The starting design was a 66-residue minibinder that sat against an RNA 2',3'-cyclic phosphodiesterase from Alphaproteobacteria, pairing its third strand with a strand of the target. Every effect on binding below is a model's judgement of the interface, with structures and outcomes alike computed rather than measured.

Target sequence: MHRLFVALRPPKAIRGRLLGAMGGVPGARWQDDAQLHLTLRYIGEVEPHAAEDVALVLGSVRHAPVELRLDGCGVFDDSRGRPNAIWAGVSPREPLAALHRKVDAAIVRAGLEPERRAYLPHITLARMSGSAAPVDRWLAEHAALASEPFAIDAMVLYESRLGHGGASYEPVARYPLTGS

Starting binder: MATAEEYLEEARRLLRRRGIDEPAEPDPDRPNVFTVHLRLPGRPDAVLEIEFNGDEIVIRYAPAAR

Modelled complex:
């Protein structure tokens, strides 16, 4: 079984900006440089032949490079209102939604189920569990999070593996974004 | 399907859990969305947008704009 997802990798300068914003929330497990990504489509656990089929069909996706900027922040709470994850926002959302739809369609052509959840583009910065972490101070401090525009010209198929200090992400394949 | 009243109760419950005294203001058009004008001593005000999305709650933070 392989645990897979498709994502965009923010450029080094943007990752540095995000790393510099980290800290100051007790109990949070902050992402490291290697973990920073913007998910296009979570896939989950698949058998090796399905993983090969997914890797192949993703090569058919055609889309221009995406131009983005960092845009604010937020938190996902579980259904009981307990913080799960702190994230950085990005804009504009429309090109990402379009690319997400193309990636989802390709994955469905490989025989997998379509994505049913609404797509909310974000970059996870920290994960939390259990306690009522005091996230609101951090989030208010970073509410104006912003960056210069940046381009991402490839998407990456990642395999997620249990790693030292949390999940590690291994790039399986890279797909240039050269045209629509 | 939750009603607007049920969402408001959940928003108030969330704010109490976080020790936020500021009230949740319902979005005029979306029954599952609320705003909160959060004040922090010695800091600029923030606006929280709380959206109830079934299995999760999405909370966005922005500066209080003028």
């Amino acid at each position: 079984m392989h645990r897979l997802f498709v994502a965009l990798r923010p450029p080094k300068a943007i990752r540095g900006r995000l790393l510099g914003a980290m800290g100051g929330v007790p109990g949070a497990r902050w992402q490291d440089d290697a973990q920073l990504h913007l998910t296009l489509r979570y896939i989950g656990e698949v058998e090796p032949h399905a993983a090969e089929d997914v890797a192949l069909v993703l090569g058919s996706v055609r889309h221009a490079p995406v131009e983005l900027r960092l845009d604010g922040c937020g938190v996902f709470d579980d259904s009981r209102g307990r913080p799960n994850a702190i994230w950085a926002g990005v804009s504009p959302r429309e090109p990402l939604a379009a690319l997400h739809r193309k990636v989802d369609a390709a994955i469905v052509r490989a025989g997998l189920e379509p994505e049913r959840r609404a797509y909310l583009p974000h970059i996870t910065l920290a994960r939390m569990s259990g306690s009522a972490a005091p996230v609101d101070r951090w989030l208010a401090e970073h509410a104006a999070l912003a960056s210069e525009p940046f381009a991402i010209d490839a998407m990456v198929l990642y395999e997620s593996r249990l790693g030292h200090g949390g999940a590690s992400y291994e790039p399986v394949a890279r797909y240039p974004l050269t045209g629509s | 399907m939750a009603t607007a009243e049920e969402y408001l109760e959940e928003a108030r419950r969330l704010l109490r859990r976080r020790g936020i005294d500021e009230p949740a203001e319902p979005d005029p058009d979306r029954p599952n969305v609320f705003t909160v004008h959060l004040r922090l001593p010695g800091r600029p005000d923030a606006v929280l947008e709380i959206e109830f999305n079934g299995d999760e709650i999405v909370i966005r933070y922005a500066p209080a704009a003028r």

Binder residues I57, I59 and Y61 made backbone hydrogen bonds with target D77, V75 and C73, respectively. (From here on, residues belong to the binder unless marked as the target's.) Y61 also hydrogen-bonded to target D136 and lay against target L139 and A143. V58 rested on target F76 and L120, R60 on target W87 close to target R93, and P63 on target A143 and A144. From the first helix, R17 reached the backbone of target R80, and R18 formed salt bridges with target D77 and D136. R43 paired with target E141, and A46 touched target A140.

Step 1 was L14I, and its predicted interface was worse than that of the parent sequence, meaning the best design so far. L14, in the first helix, had only grazed target D77 and G81, and isoleucine grazed just the former. Elsewhere, L40 settled on target A140 and V58 left target L120. A beta-branched residue may have suited the helix less well, and leucine stayed.

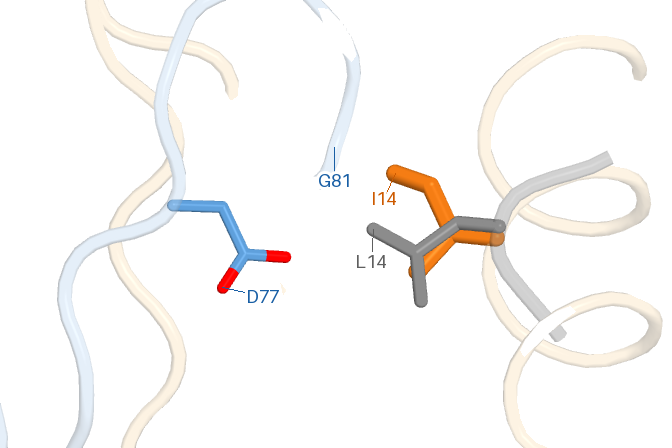
L14I beside target D77 and G81, with the old side chain gray, the new one orange and target residues blue. In every panel, a dashed line is a polar contact in that particular model; some don't hold up in repeat predictions, and the text doesn't count them.

Step 2, Y61F, sharply reduced predicted binding and was dropped. Phenylalanine kept the backbone bond to target C73 and lay against target L139, A140 and A143, but lost both the hydrogen bond and the packing with target D136. A new salt bridge from R60 to target D71 did not compensate. The hydroxyl probably helped seat the ring where a nonpolar patch meets an acidic residue.

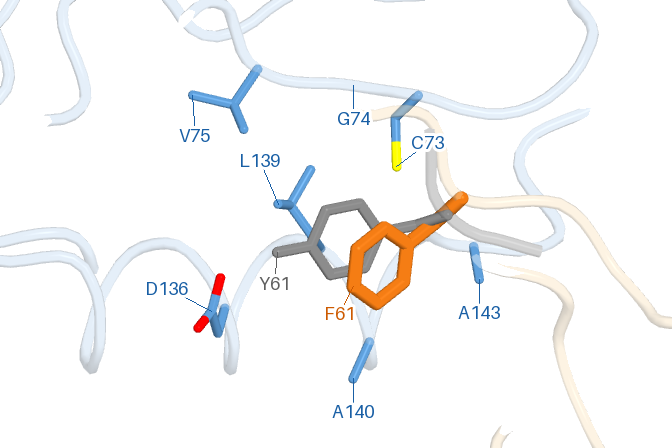
Y61F among target C73, D136, L139, A140 and A143.

With L14V+R17E in step 3, the binder was expected to bind less readily, so the parent sequence stood. Neither helix position held a steady target contact afterwards, and the bond from R17 to the backbone of target R80 was gone. Among other shifts, D55 gained a backbone bond with target S79, while Y61 lost its hydrogen bond to target D136. Either mutation could have been responsible.

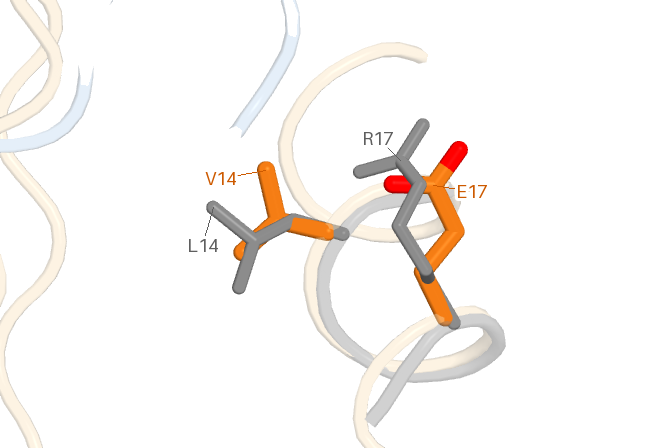
L14V+R17E, with the old binder laid onto the new pose and no target residue near enough to draw.

Step 4 compared E56R with the parent sequence, and the computed outcome was positive for binding. Glutamate at this third-strand position had only brushed target F76 and D77, whereas arginine lay against target F76 and R117. Its long chain and flat guanidinium group suit an aromatic neighbour, which may have outweighed the nearby positive charge of target R117. E56R was carried forward.

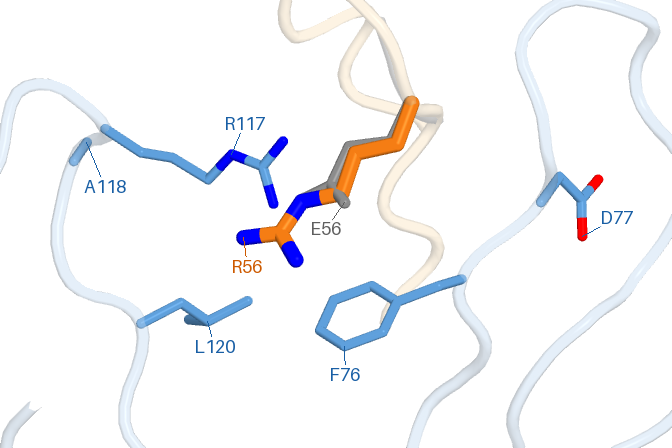
E56R with target F76, D77 and R117.

Step 5 tried L14R, whose modelled interface was far worse than that of the parent sequence. Arginine replaced a glancing contact with target D77 by a hydrogen bond to the backbone of target S79, and V58 shifted from target L120 to target W87. Those contacts don't explain so large a drop. Since isoleucine had also fared worse, leucine may have been supporting the binder's own fold, and it was retained.

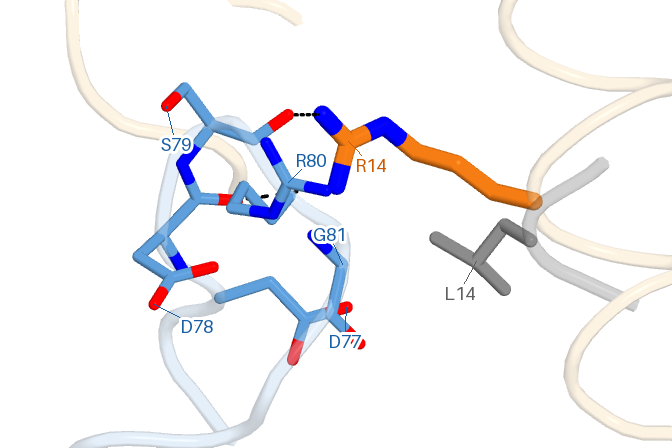
L14R alongside the target stretch from D77 to G81.

In step 6, P63S did not appreciably alter predicted binding. Proline, at the end of the third strand, had rested on target A143 and A144. Serine kept the latter contact and made a backbone hydrogen bond with the former, while R17 lost its bond to target R80. It looked like an even trade and was not kept.

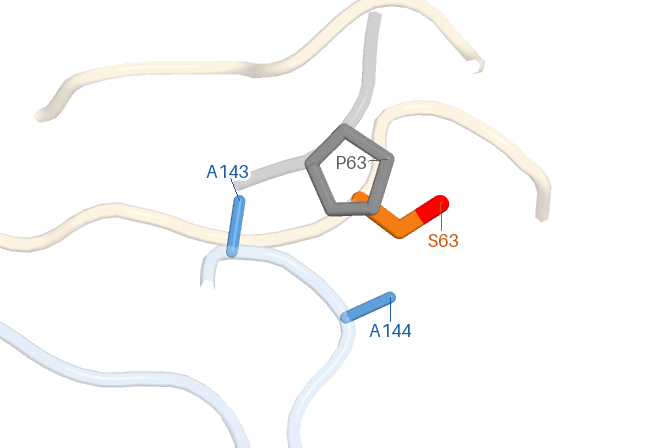
P63S next to target A143 and A144.

After R18K+R60H in step 7, the binder was predicted to bind more readily. Lysine preserved the salt bridges with target D77 and D136, though it no longer packed against the latter. Histidine stayed on target W87, added a hydrogen bond to the backbone of target D71, and removed a positive charge from beside target R93. V58 also reached target W87.

Relief of charge repulsion is a plausible reason, but neither mutation was tested alone. The gain came despite losing the hydrogen bonds from R17 to target R80 and from Y61 to target D136, so that tyrosine bond may not be the whole explanation for Y61F. Both mutations joined E56R in the parent sequence.

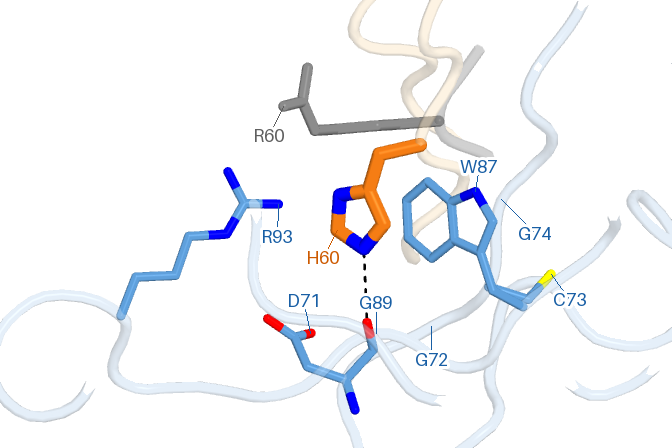
R60H among target D71, W87 and R93.

Step 8 set the double reversion R56E+H60R against the parent sequence, and the computed result was negative for binding. Glutamate still touched target F76 but not target R117, which also lost its salt bridge with D55. Arginine at 60 kept the histidine's contacts and added a salt bridge to target D71, yet again sat near the like charge of target R93. The reversions were discarded, and their cost suggested that R18K alone could not account for the earlier gains.

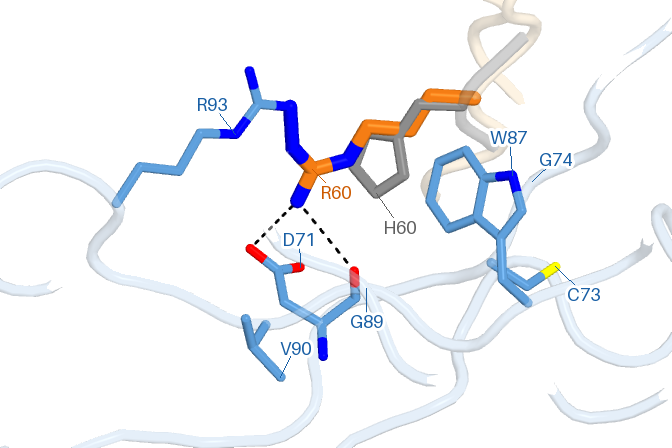
H60R with target D71, C73, W87 and R93.

For N53L+I59L in step 9, the predicted interface was about equal to that of the parent sequence, and neither was adopted. Position 53, on the second strand, went from skimming target A118 to skimming target L120. Leucine at 59 reproduced isoleucine's backbone bond and packing with target V75, so either aliphatic shape seemed acceptable. H60 gained a hydrogen bond to target R93, while R56, I57 and Y61 each lost some packing.

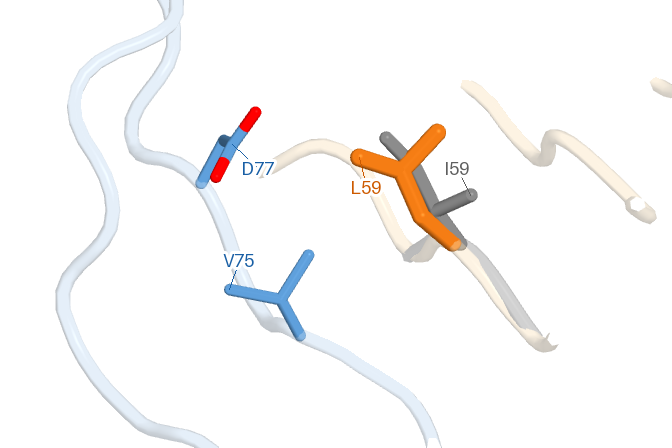
I59L beside target V75 and D77.

Step 10, E49G+I57L, greatly reduced predicted binding and was rejected. E49, on the second strand, had made only faint contact with target R93, while I57 had paired with and leaned on target D77. The mutant could not be placed reliably on the target, leaving no new contacts to interpret. Glycine and leucine both favor strands less than the residues they replaced, so the binder's sheet may have suffered, but the blame can't be divided.

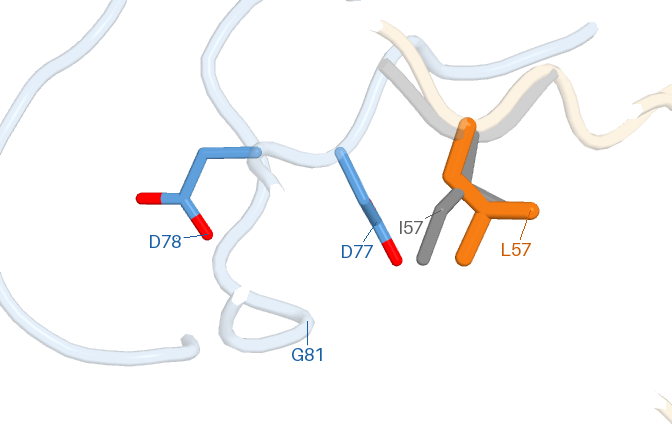
I57L with target D77, D78 and G81.

Carrying L40W in step 11, the binder was expected to engage the target less readily. This loop leucine had rested on target A140, and tryptophan extended the contact to target A143. Added contact doesn't explain a loss, though the bulky ring may have fitted awkwardly against the target's helix. Leucine remained.

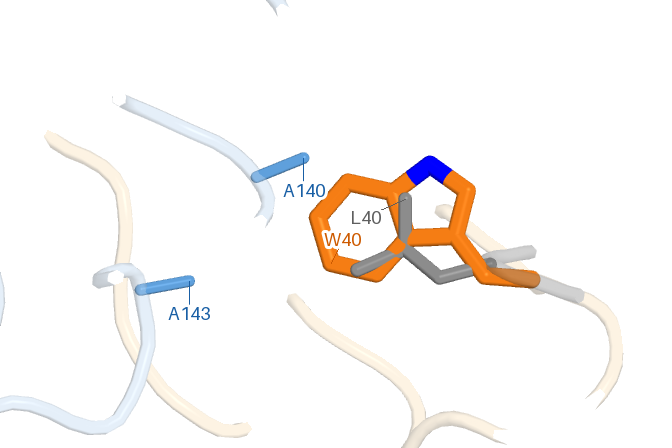
L40W next to target A140 and A143.

Step 12 weighed K18H against the parent sequence, and the computed outcome was essentially flat. Histidine exchanged the salt bridges with target D77 and D136 for hydrogen bonds to both and packed against the latter, while R17 met target G81. The acidic pair apparently accepted a hydrogen-bonding partner about as well as a charged one. Lysine stayed.

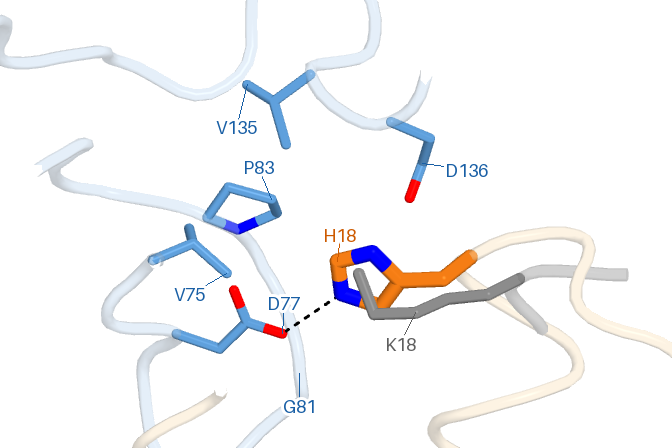
K18H near target D77, G81 and D136.

Step 13 was A46M+Y61I, and its modelled interface fell short of the parent sequence's. Methionine on the second strand firmed up a marginal contact with target A143. Isoleucine at 61 held on to target C73 and A143 but no longer reached target L139. R43 lost its salt bridge with target E141, while E49 gained one with target R93. A preference for tyrosine would fit both this and Y61F, although methionine may have contributed. Neither was kept.

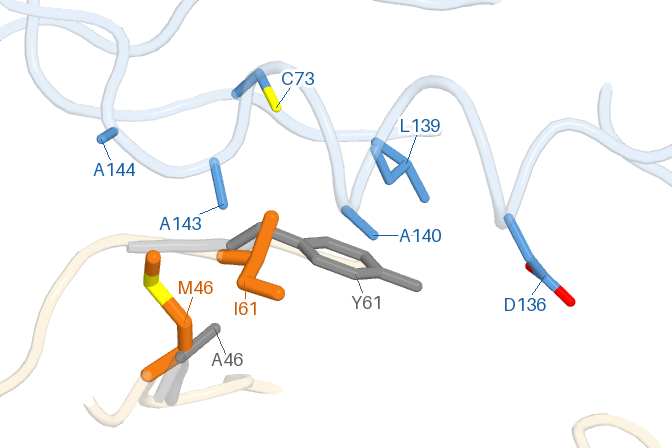
A46M+Y61I among target C73, D136, L139 and A143.

In step 14, V58A+A62T boosted predicted binding. Alanine at 58 still touched target F76 but gave up target W87, and threonine at 62 turned a slight contact with target D71 into proper packing. Elsewhere, R43 met target A140, N53 met target R117 and E49 formed a salt bridge with target R93, while I57 stopped packing against target D77. A smaller residue at 58 may have let the sheet settle, or threonine may have steadied the strand. Both mutations were carried forward, with their separate effects unknown.

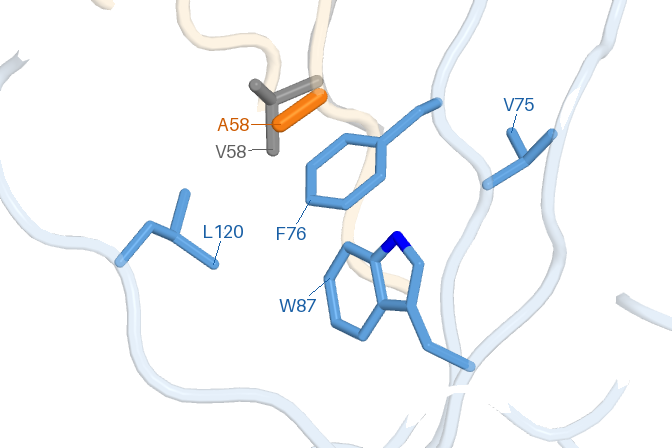
V58A facing target F76, W87 and L120.

With N53L alone in step 15, the binder was predicted to bind much as before. In this parent sequence, asparagine lay against target R117 and hydrogen-bonded to the backbone of target A118, whereas leucine only brushed target F76, A118 and L120. R56 moved off target R117 and bonded to the backbone of target A118, perhaps making up the difference. The mutation was not retained.

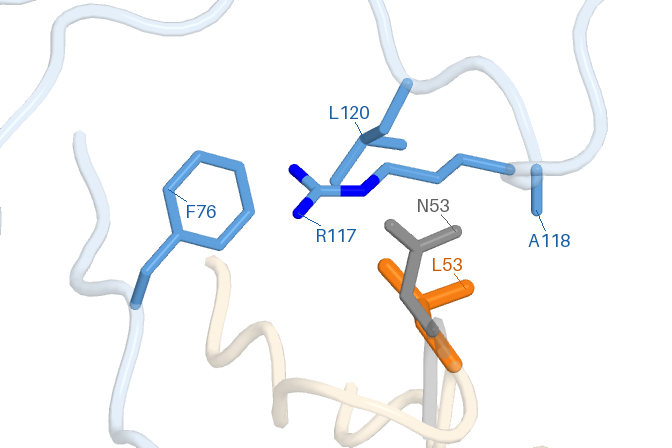
N53L near target F76, R117, A118 and L120.

Step 16 compared N53L+I57T with the parent sequence, and the computed effect on binding was roughly neutral. Leucine again gave up the asparagine's contacts, and K18 lost its salt bridge with target D77. Threonine preserved the backbone bond to target D77, suggesting that a polar, beta-branched residue could maintain the pairing. The parent sequence was left unchanged.

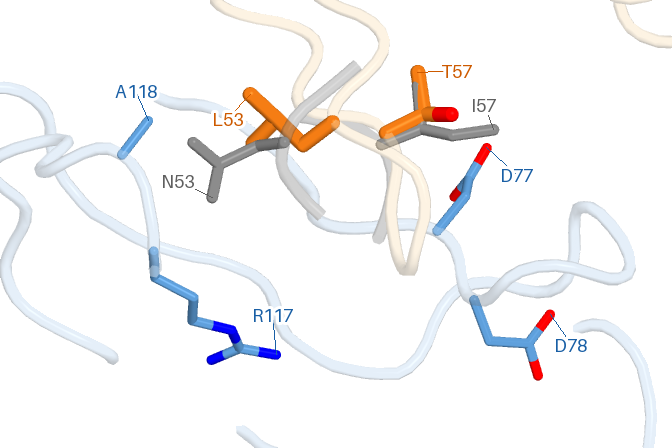
N53L+I57T with target D77, D78, R117 and A118.

The best design overall was the one from step 14, R18K+E56R+V58A+R60H+A62T. Its interface was confidently modelled, and its predicted binding was far better than that of the start.

Final binder: MATAEEYLEEARRLLRRKGIDEPAEPDPDRPNVFTVHLRLPGRPDAVLEIEFNGDRIAIHYTPAAR

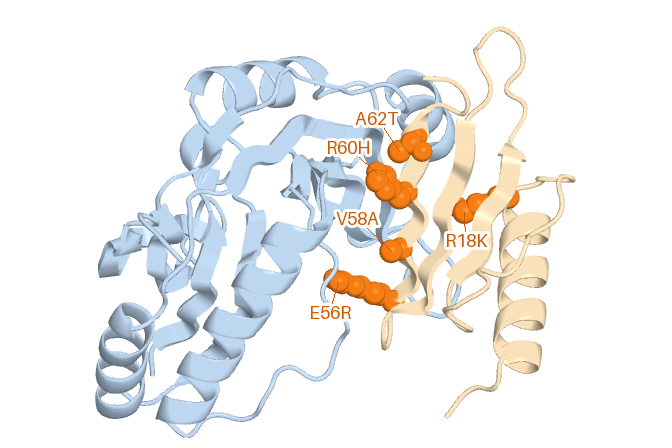
The whole final complex, with the target pale blue, the binder pale orange and side chains that differ from the start as orange spheres.

For this target, the predictions favored a binder strand whose positions 57, 59 and 61 paired with the backbone of target D77, V75 and C73. Tyrosine was preferred at 61, against target L139 and A143, and either isoleucine or leucine served at 59. Arginine at 56 suited target F76 and R117. Histidine at 60, by target W87 and R93, was favored together with lysine at 18, where a positive or hydrogen-bonding side chain met target D77 and D136. A small residue at 58 over target F76 was favored together with threonine at 62 against target D71.

Positions 53 and 63 tolerated the replacements tried. The predictions argued against replacing Y61, putting tryptophan at 40, combining glycine at 49 with leucine at 57, or changing L14, even though that leucine hardly touched the target.